# Changing a nanobody against a YwqK family antitoxin

The target is a toxin-antitoxin system YwqK family antitoxin from a Marinimicrobia bacterium, possibly just one domain of it.

Target sequence: MTKEKSLKIGKLEIKKSMVKNDEFSEVKIYNRSGNVRLIKNYKNNELSGTIRSYWPSGKVHLEGQYLNGIRSGTFKTYSEKGEVLLKEKYSKS

Starting nanobody: QVQLQESGGGLVQPGGSLRLSCAASGSVSGIDSTGWYRQPPGKQREWVATISRSGRIGYADSVKGRFAISRDNAKNTVYLQMNDLKPEDTAVYYCNAETFDSDSWGQGTQVTVSS

The two are predicted to dock like this:
């Protein structure tokens, strides 16, 4: 069963979805226009899984992953046209 | 908002040691992780080390075994102990805090390793 909570902070809206007895959660942060700006995933309240942010247009801006609270593998930053502008490598755990 | 202030940089000979400090203030309860990055002269900024909210730690391969990150929660300060320093460690070192919606960066502190 999925549980969802919502909180507004300034011009942002934060929605948190929780499953498996709160073991996993996904946090989505929306701008005032209602468009998603940032998605973060957690396991046991520690960053784990995909992170993705978006340009105001809705195109992917940054994506990567966390393992046990630490960035892992490759993070890619994209232009609004979808071109990879930057690759950042982090140690795999 | 989180404000970060680095300190502890300087000039050191190869094989020497330095300890960097990053003091955080402001909305510190929202920090998911704090870490160190460095920008060598003429190069892209690169990741060095991170400590997560729960105290998990990651290091770049180039510094493993030589650098140690630690945290004093009472002082809202993260440290980077740098041992066995090499000329290729020369860079501006930046503290970074990832918060729920953004990153915060310090102004940087220069580390120069030269004989």
């Amino acid at each position: 069963m999925t549980k969802e909570k919502s909180l507004k902070i300034g011009k942002l809206e934060i929605k948190k979805s929780m499953v498996k007895n709160d073991e996993f959660s996904e946090v989505k942060i929306y701008n005032r226009s209602g468009n998603v700006r940032l998605i973060k995933n957690y396991k046991n309240n520690e960053l784990s899984g995909t992170i993705r942010s978006y340009w105001p247009s809705g195109k992917v801006h940054l994506e990567g992953q966390y393992l046990n609270g630490i960035r892992s593998g490759t993070f890619k930053t994209y232009s609004e046209k979808g071109e990879v502008l930057l690759k950042e490598k982090y140690s795999k755990s | 908002q989180v404000q970060l202030q680095e300190s502890g940089g300087g000039l050191v000979q190869p094989g020497g040691s330095l300890r960097l400090s990053c003091a955080a203030s402001g909305s510190v309860s929202g920090i998911d992780s704090t870490g160190w990055y460095r920008q060598p002269p003429g190069k892209q900024r690169e990741w060095v080390a991170t400590i997560s909210r729960s105290g998990r730690i990651g290091y770049a391969d180039s510094v493993k075994g030589r650098f140690a990150i630690s945290r004093d929660n009472a002082k809202n300060t993260v440290y980077l102990q740098m041992n066995d320093l090499k000329p290729e460690d020369t860079a501006v070192y930046y503290c970074n805090a990832e918060t729920f919606d953004s990153d915060s960066w310090g102004q940087g502190t220069q580390v120069t390793v030269s004989s």

Residues are numbered sequentially along each chain, with no antibody scheme. All structures and binding outcomes here come from computer prediction, and none is measured.

The site spans strands and loops of the target. Binder D32, in CDR1, meets target K40, Y42 and L47, while CDR2 lies along target E46 and N68 to I70. CDR3 reaches target Y66, R71, R37 and a hydrophobic patch around I14 and I29, and the framework rests on target L86, Y90 and S91. Each round alters the best design so far, called the parent.

## G58L, Y59H and D101R

Do G58L, Y59H and D101R improve predicted binding? No, they bring a large regression.

The variant has no reliable pose. In the parent, binder G58 grazes target I70, the backbone of binder Y59 hydrogen-bonds to target S91, and binder D101 forms a salt bridge with target R37. Arginine at 101 could turn that attraction into repulsion, though any of the changes may contribute.

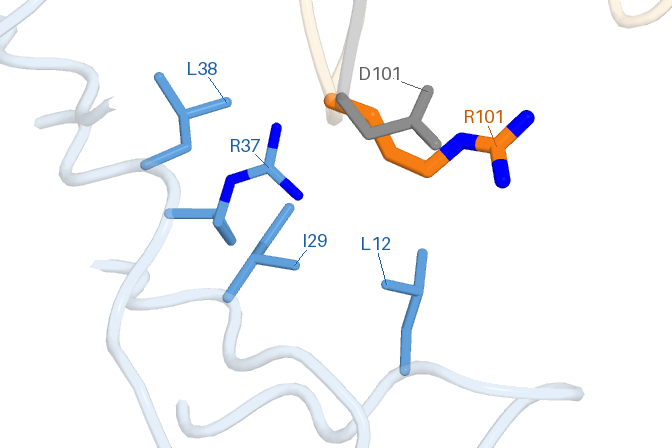
D101R near target L12, I29, R37 and L38, with the old side chain gray, the new one orange and target residues blue. In every panel, a dashed line is a polar contact in that particular model; the description keeps to bonds found in a majority of the models.

## D32W and T99E

What happens when the binder carries D32W and T99E? Predicted binding stays about level, and the parent is kept.

Binder W32 gives up a salt bridge to target K40 and a hydrogen bond to target Y42, lying instead against target Y42, E46 and L47. Binder 99 loses its backbone hydrogen bond to target K40. The broad ring may repay the lost polar bonds through packing.

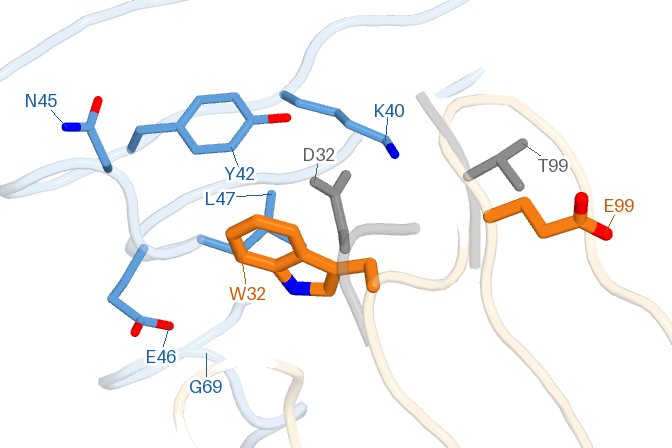
D32W and T99E with target K40, Y42, E46 and L47.

## E98W and D103S

With E98W and D103S, is binding tighter or looser than the parent's? Far looser, by prediction.

No dependable pose emerges. Binder E98 in the parent hydrogen-bonds to target Y66 and pairs with target R71, which binder D103 only brushes. Removing both acids beside this arginine, and adding a bulky ring, plausibly explains the loss.

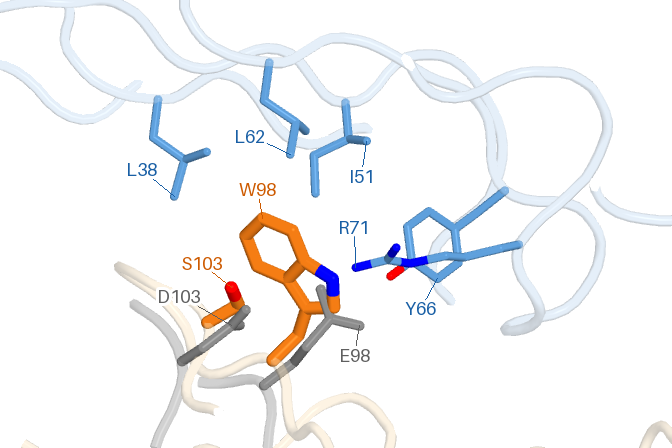
E98W and D103S with target Y66 and R71.

## D32I and R56D

Is the predicted effect of D32I and R56D on affinity positive, negative or null? Strongly negative.

The complex cannot be placed with confidence. Isoleucine at binder 32 cannot bond to target K40 or Y42, and may lack tryptophan's compensating surface. Binder R56 lies against target N68, and an aspartate there might be repelled by nearby target E46.

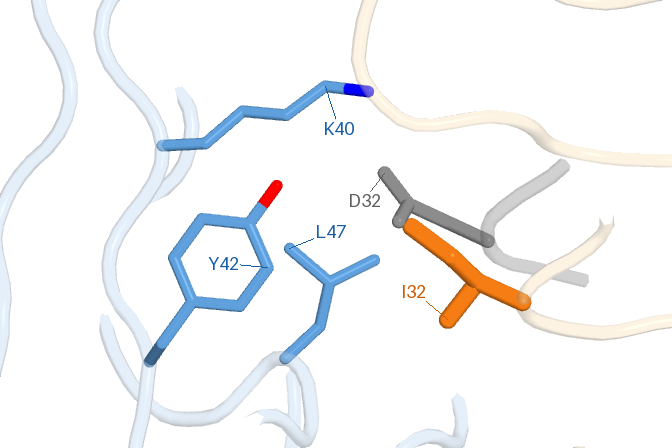
D32I with target K40, Y42 and L47.

## S54Q and I57T

Is the S54Q and I57T variant an improvement? Yes, it is predicted to bind better and becomes the parent.

Binder S54 offers a hydrogen bond to target E46. The longer Q54 reaches the backbone of target N44, rests against target E46 and bonds to it through its own backbone. Binder 57 stays peripheral, so the glutamine is the likelier contributor, though it is not tested alone.

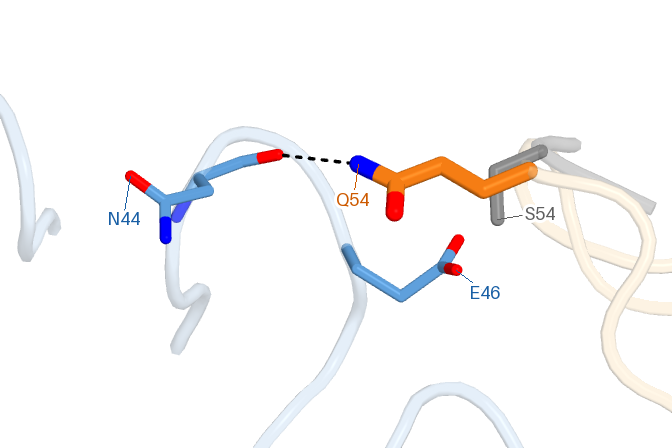
S54Q with target N44 and E46.

## S33A, G58N and E98D

What do S33A, G58N and E98D do to binding? It is predicted to deteriorate sharply.

Binder 33 skims target G69 before and after, while binder N58 adds packing and a hydrogen bond to the backbone of target S91. In this parent, binder E98 bridges target K40 and R71. The shorter D98 keeps target R71 and Y66 but loses K40, and binder S52 lets go of target E46. These losses may matter, but they do not clearly account for so large a drop.

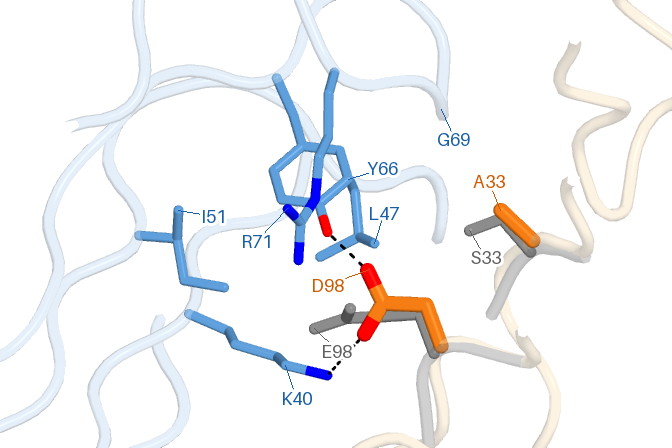
E98D and S33A with target K40, Y66, G69 and R71.

## D32E and R56H

Do D32E and R56H make for a tighter or looser binder? Tighter, in the prediction, and both are carried forward.

Binder E32 keeps the aspartate's contacts with target K40, Y42 and L47. Binder H56 trades arginine's salt bridge with target E46 for hydrogen bonds to E46 and the backbone of target N68. Elsewhere, binder F100 gains a backbone bond to target K40 as binder E98 loses its bridge to that lysine. A better fit to the target's loops is one possible reason for the gain.

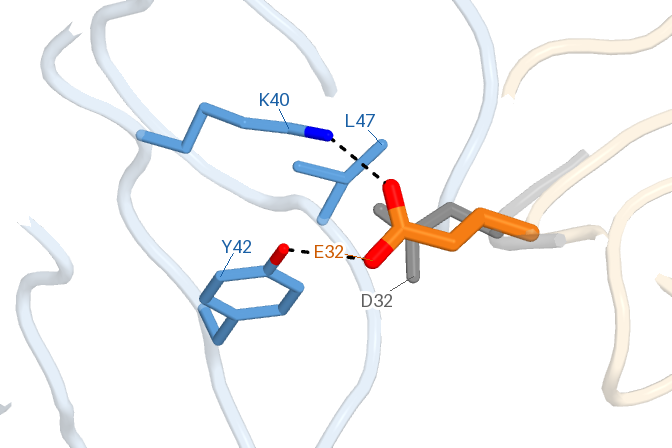
D32E with target K40, Y42 and L47.

## E32K and S52N

Is the effect of E32K and S52N positive, negative or null? Negative, with a large fall in predicted affinity.

No credible pose remains. Lysine at binder 32 would put a positive charge beside target K40. Binder S52 bonds to target E46 and sits against target G69, where even asparagine may be too large.

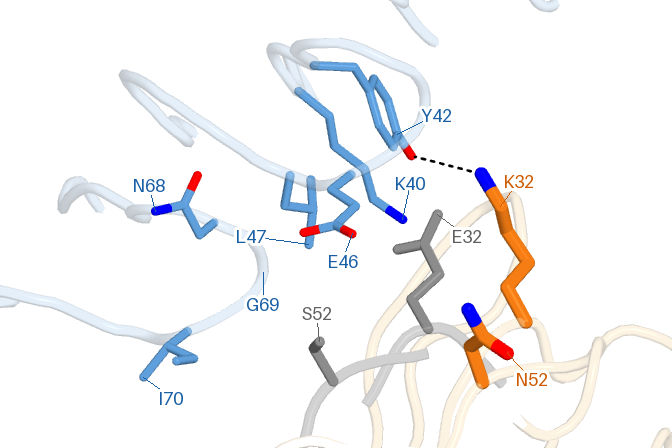
E32K and S52N with target K40, Y42, E46 and G69.

## S33T, T50A and H56F

Do S33T, T50A and H56F add up to an improvement? No, predicted binding is much worse.

The variant's placement is uncertain. Phenylalanine cannot make binder H56's hydrogen bonds to target E46 and N68, alanine offers target I70 less surface than binder T50, and binder T33 adds bulk near target G69. Their effects cannot be separated here.

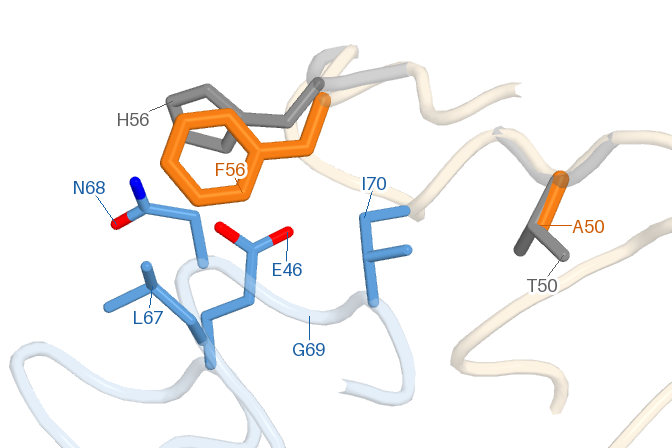
H56F and T50A with target E46, N68, G69 and I70, the variant laid onto the parent's pose.

## H56N, T99L and D101L

How does binding respond to H56N, T99L and D101L? It is predicted to improve, making this the new parent.

Binder N56 preserves histidine's bonds to target E46 and N68, and binder L99 keeps the backbone bond to target K40. Binder 101 exchanges a salt bridge with target R37 for packing against target I29. Covering more of the hydrophobic patch may be worth more than an exposed ion pair, although the credit belongs to the whole set.

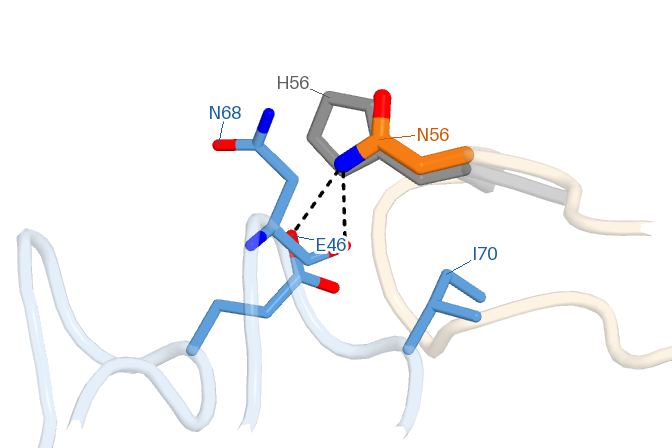
H56N with target E46, N68 and I70.

## T50S and N56F

Does the T50S and N56F variant hold the target more tightly or more loosely? Neither; it is predicted to bind about as well, so the parent stays.

Binder S50 still touches target I70. Binder F56 loses both hydrogen bonds but remains against target N68. Those bonds therefore seem dispensable in this parent, and phenylalanine alone may not explain the earlier loss with H56F.

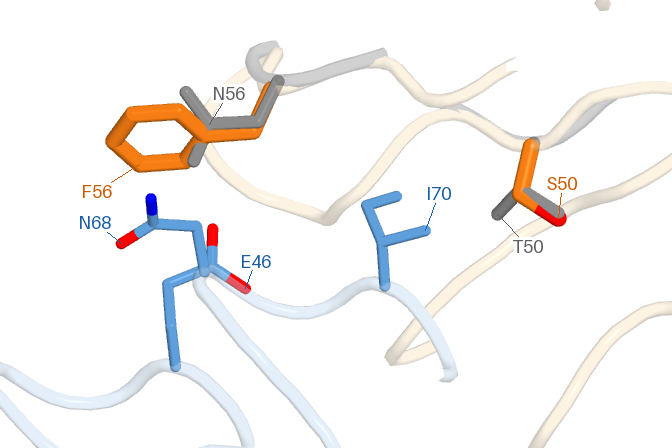
N56F and T50S with target E46, N68 and I70.

## S52R and F100W

Which way do S52R and F100W move predicted affinity? Steeply downward.

There is no trustworthy pose to inspect. Arginine could in principle pair with target E46, but may not fit where binder S52 meets target G69. Binder F100 lies on target I14, V27 and I29, and the larger tryptophan might also disturb that fit.

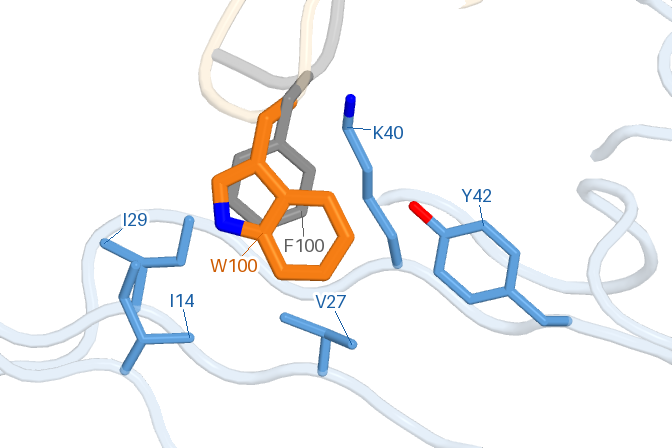
F100W with target I14, V27, I29, K40 and Y42.

## R53S and Q54L

Are R53S and Q54L an improvement? No; predicted binding is neither better nor worse, and the parent stands.

Binder 53 loses its backbone bond to target E46. Binder L54 still leans on E46, but without glutamine's hydrogen bonds to it and to target N44. Packing may be enough at this edge.

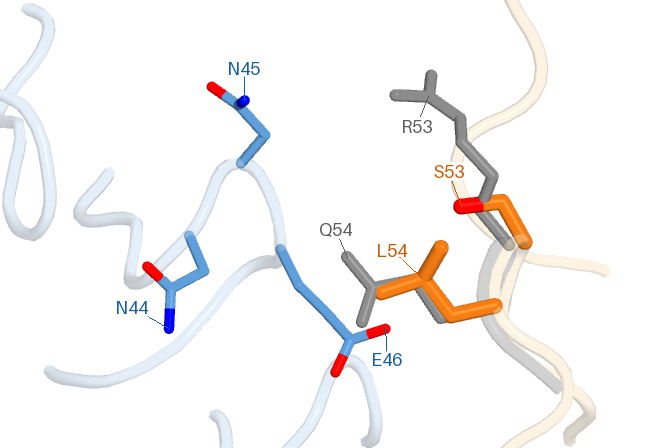
Q54L and R53S with target N44, N45 and E46.

## N56T and F100R

What follows from N56T and F100R? Binding is predicted to weaken.

Binder T56 leaves target E46 and N68 for target I70. Binder R100 keeps target V27 and the backbone bond to target K40, but loses target I14 and I29 and brings its charge near target K16. Since binder 56 can do without its hydrogen bonds, the charge on the hydrophobic patch is the likelier cause.

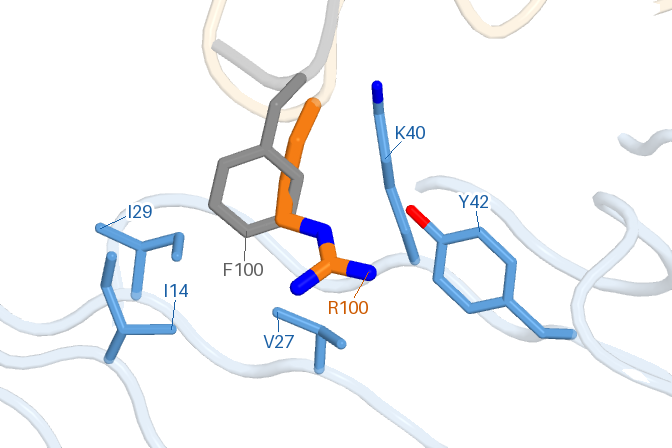
F100R with target I14, V27, I29 and K40.

## Q54H and F100D

Is binding tighter or looser with Q54H and F100D? Looser than the parent's, as modelled.

Binder H54 bonds to target E46 but no longer to target N44. Binder D100 gains a salt bridge with target K40 and still touches target I29, yet loses target I14 and V27. Binder S52 and L99 also lose hydrogen bonds. The patch appears to dislike either charge, even with an ion pair available.

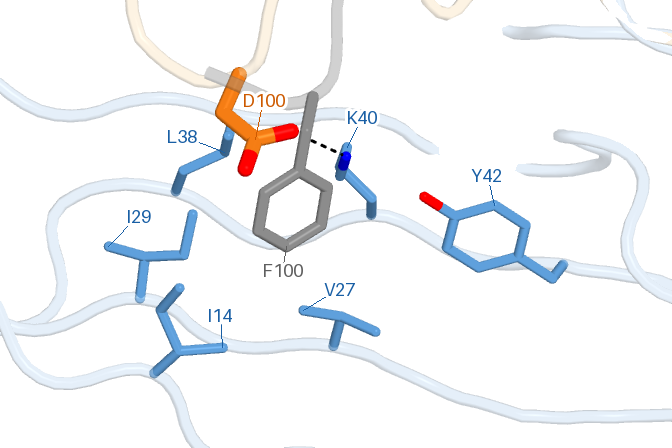
F100D with target I14, V27, I29 and K40.

## E32M and S52F

Is the expected effect of E32M and S52F positive, negative or null? Heavily negative.

No convincing pose is found. Methionine at binder 32 forfeits the polar bonds to target K40 and Y42. Phenylalanine at binder 52 cannot hydrogen-bond to target E46 and probably crowds target G69.

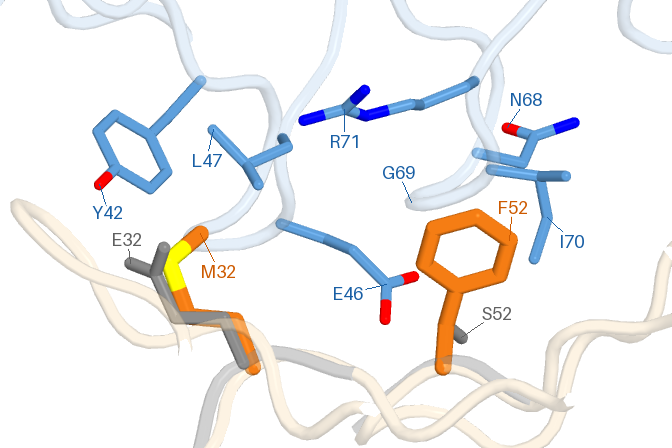
S52F and E32M with target Y42, E46, L47 and G69, the variant laid onto the parent's pose.

## S52K and Q54V

Do S52K and Q54V improve on the parent? No, predicted binding falls a long way.

Binder K52 forms a salt bridge with target E46, but the pose shifts. Binder V54 has no stable contact, and binder E32 loses target K40 and Y42, while the framework picks up target R71 and K89. Making room for lysine may displace the whole nanobody, consistent with a tight space at binder 52.

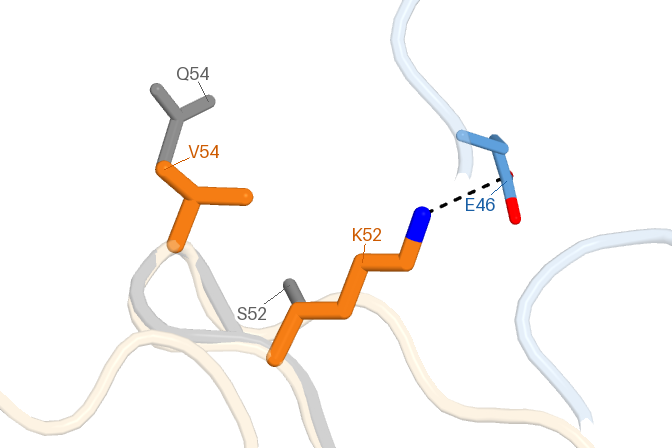
S52K and Q54V with target E46, the parent laid onto the new pose.

## T57I and D103E

What happens with T57I and D103E? Predicted binding holds roughly steady, and neither is kept.

Binder 57 only brushes target I70, and binder 103 target R71, before and after. Binder F100 slips off target I29 at no evident cost. Restoring isoleucine with so little effect hints that S54Q drove the earlier gain.

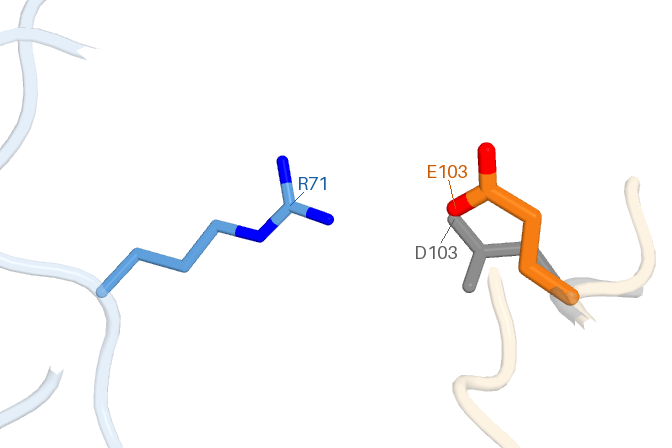
D103E with target R71.

## L99R and F100L

Do L99R and F100L tighten or loosen binding? Neither; the prediction is about the same, and the parent remains.

Both binder positions keep their backbone bonds to target K40, which need no particular side chain. Binder L100 touches target I29 but not I14 or V27, and binder D61 gains a salt bridge with target K92. A smaller hydrophobic residue seems acceptable where charged ones fare worse.

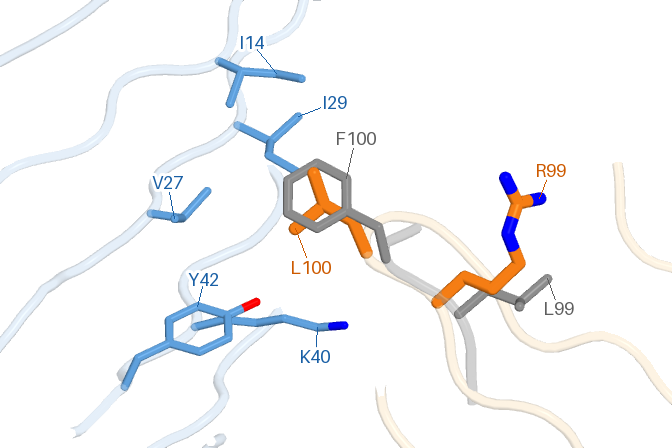
F100L and L99R with target I14, V27, I29 and K40.

## The best design

The best design comes from the H56N, T99L and D101L round. Relative to the start it carries D32E, S54Q, R56N, I57T, T99L and D101L, and it is predicted to bind far better, with a confidently modelled interface.

Final sequence: QVQLQESGGGLVQPGGSLRLSCAASGSVSGIESTGWYRQPPGKQREWVATISRQGNTGYADSVKGRFAISRDNAKNTVYLQMNDLKPEDTAVYYCNAELFLSDSWGQGTQVTVSS

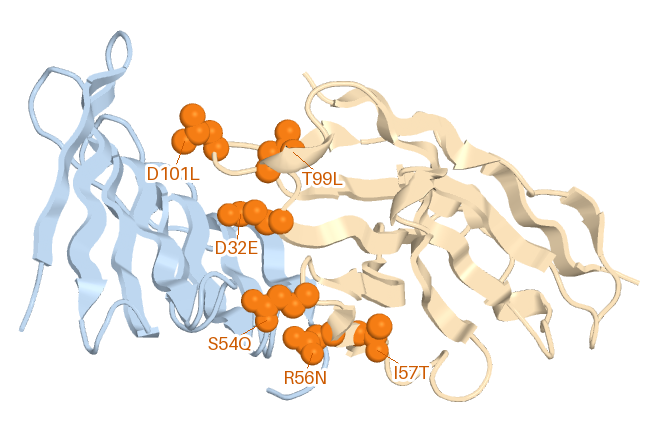
The final complex, with the target pale blue, the binder pale orange and side chains that differ from the start as orange spheres.

## What this target wants

The predictions favor hydrophobic side chains at binder 100 and 101, such as phenylalanine and leucine, over target I14, V27 and I29. They favor glutamate at binder 98 for target Y66 and R71, and an acid at binder 32 for target K40 and Y42, though tryptophan is tolerated there. Target K40 also bonds to the backbone of binder 99, where the side chain matters little.

Around target E46, the predictions favor serine at binder 52, with glutamine at 54 and asparagine at 56. The latter two can give way to leucine and phenylalanine respectively. Framework Y37, Q44 and W47, never varied, hold target L86, Y90 and S91.

Changes to avoid include a larger residue at binder 52, a charge at 100, lysine at 32 or arginine at 101 beside the target's own positive charges, and replacing binder S33, G58 or E98. Each is tested only alongside other changes, so these warnings are inferences, best supported at 52 and 100.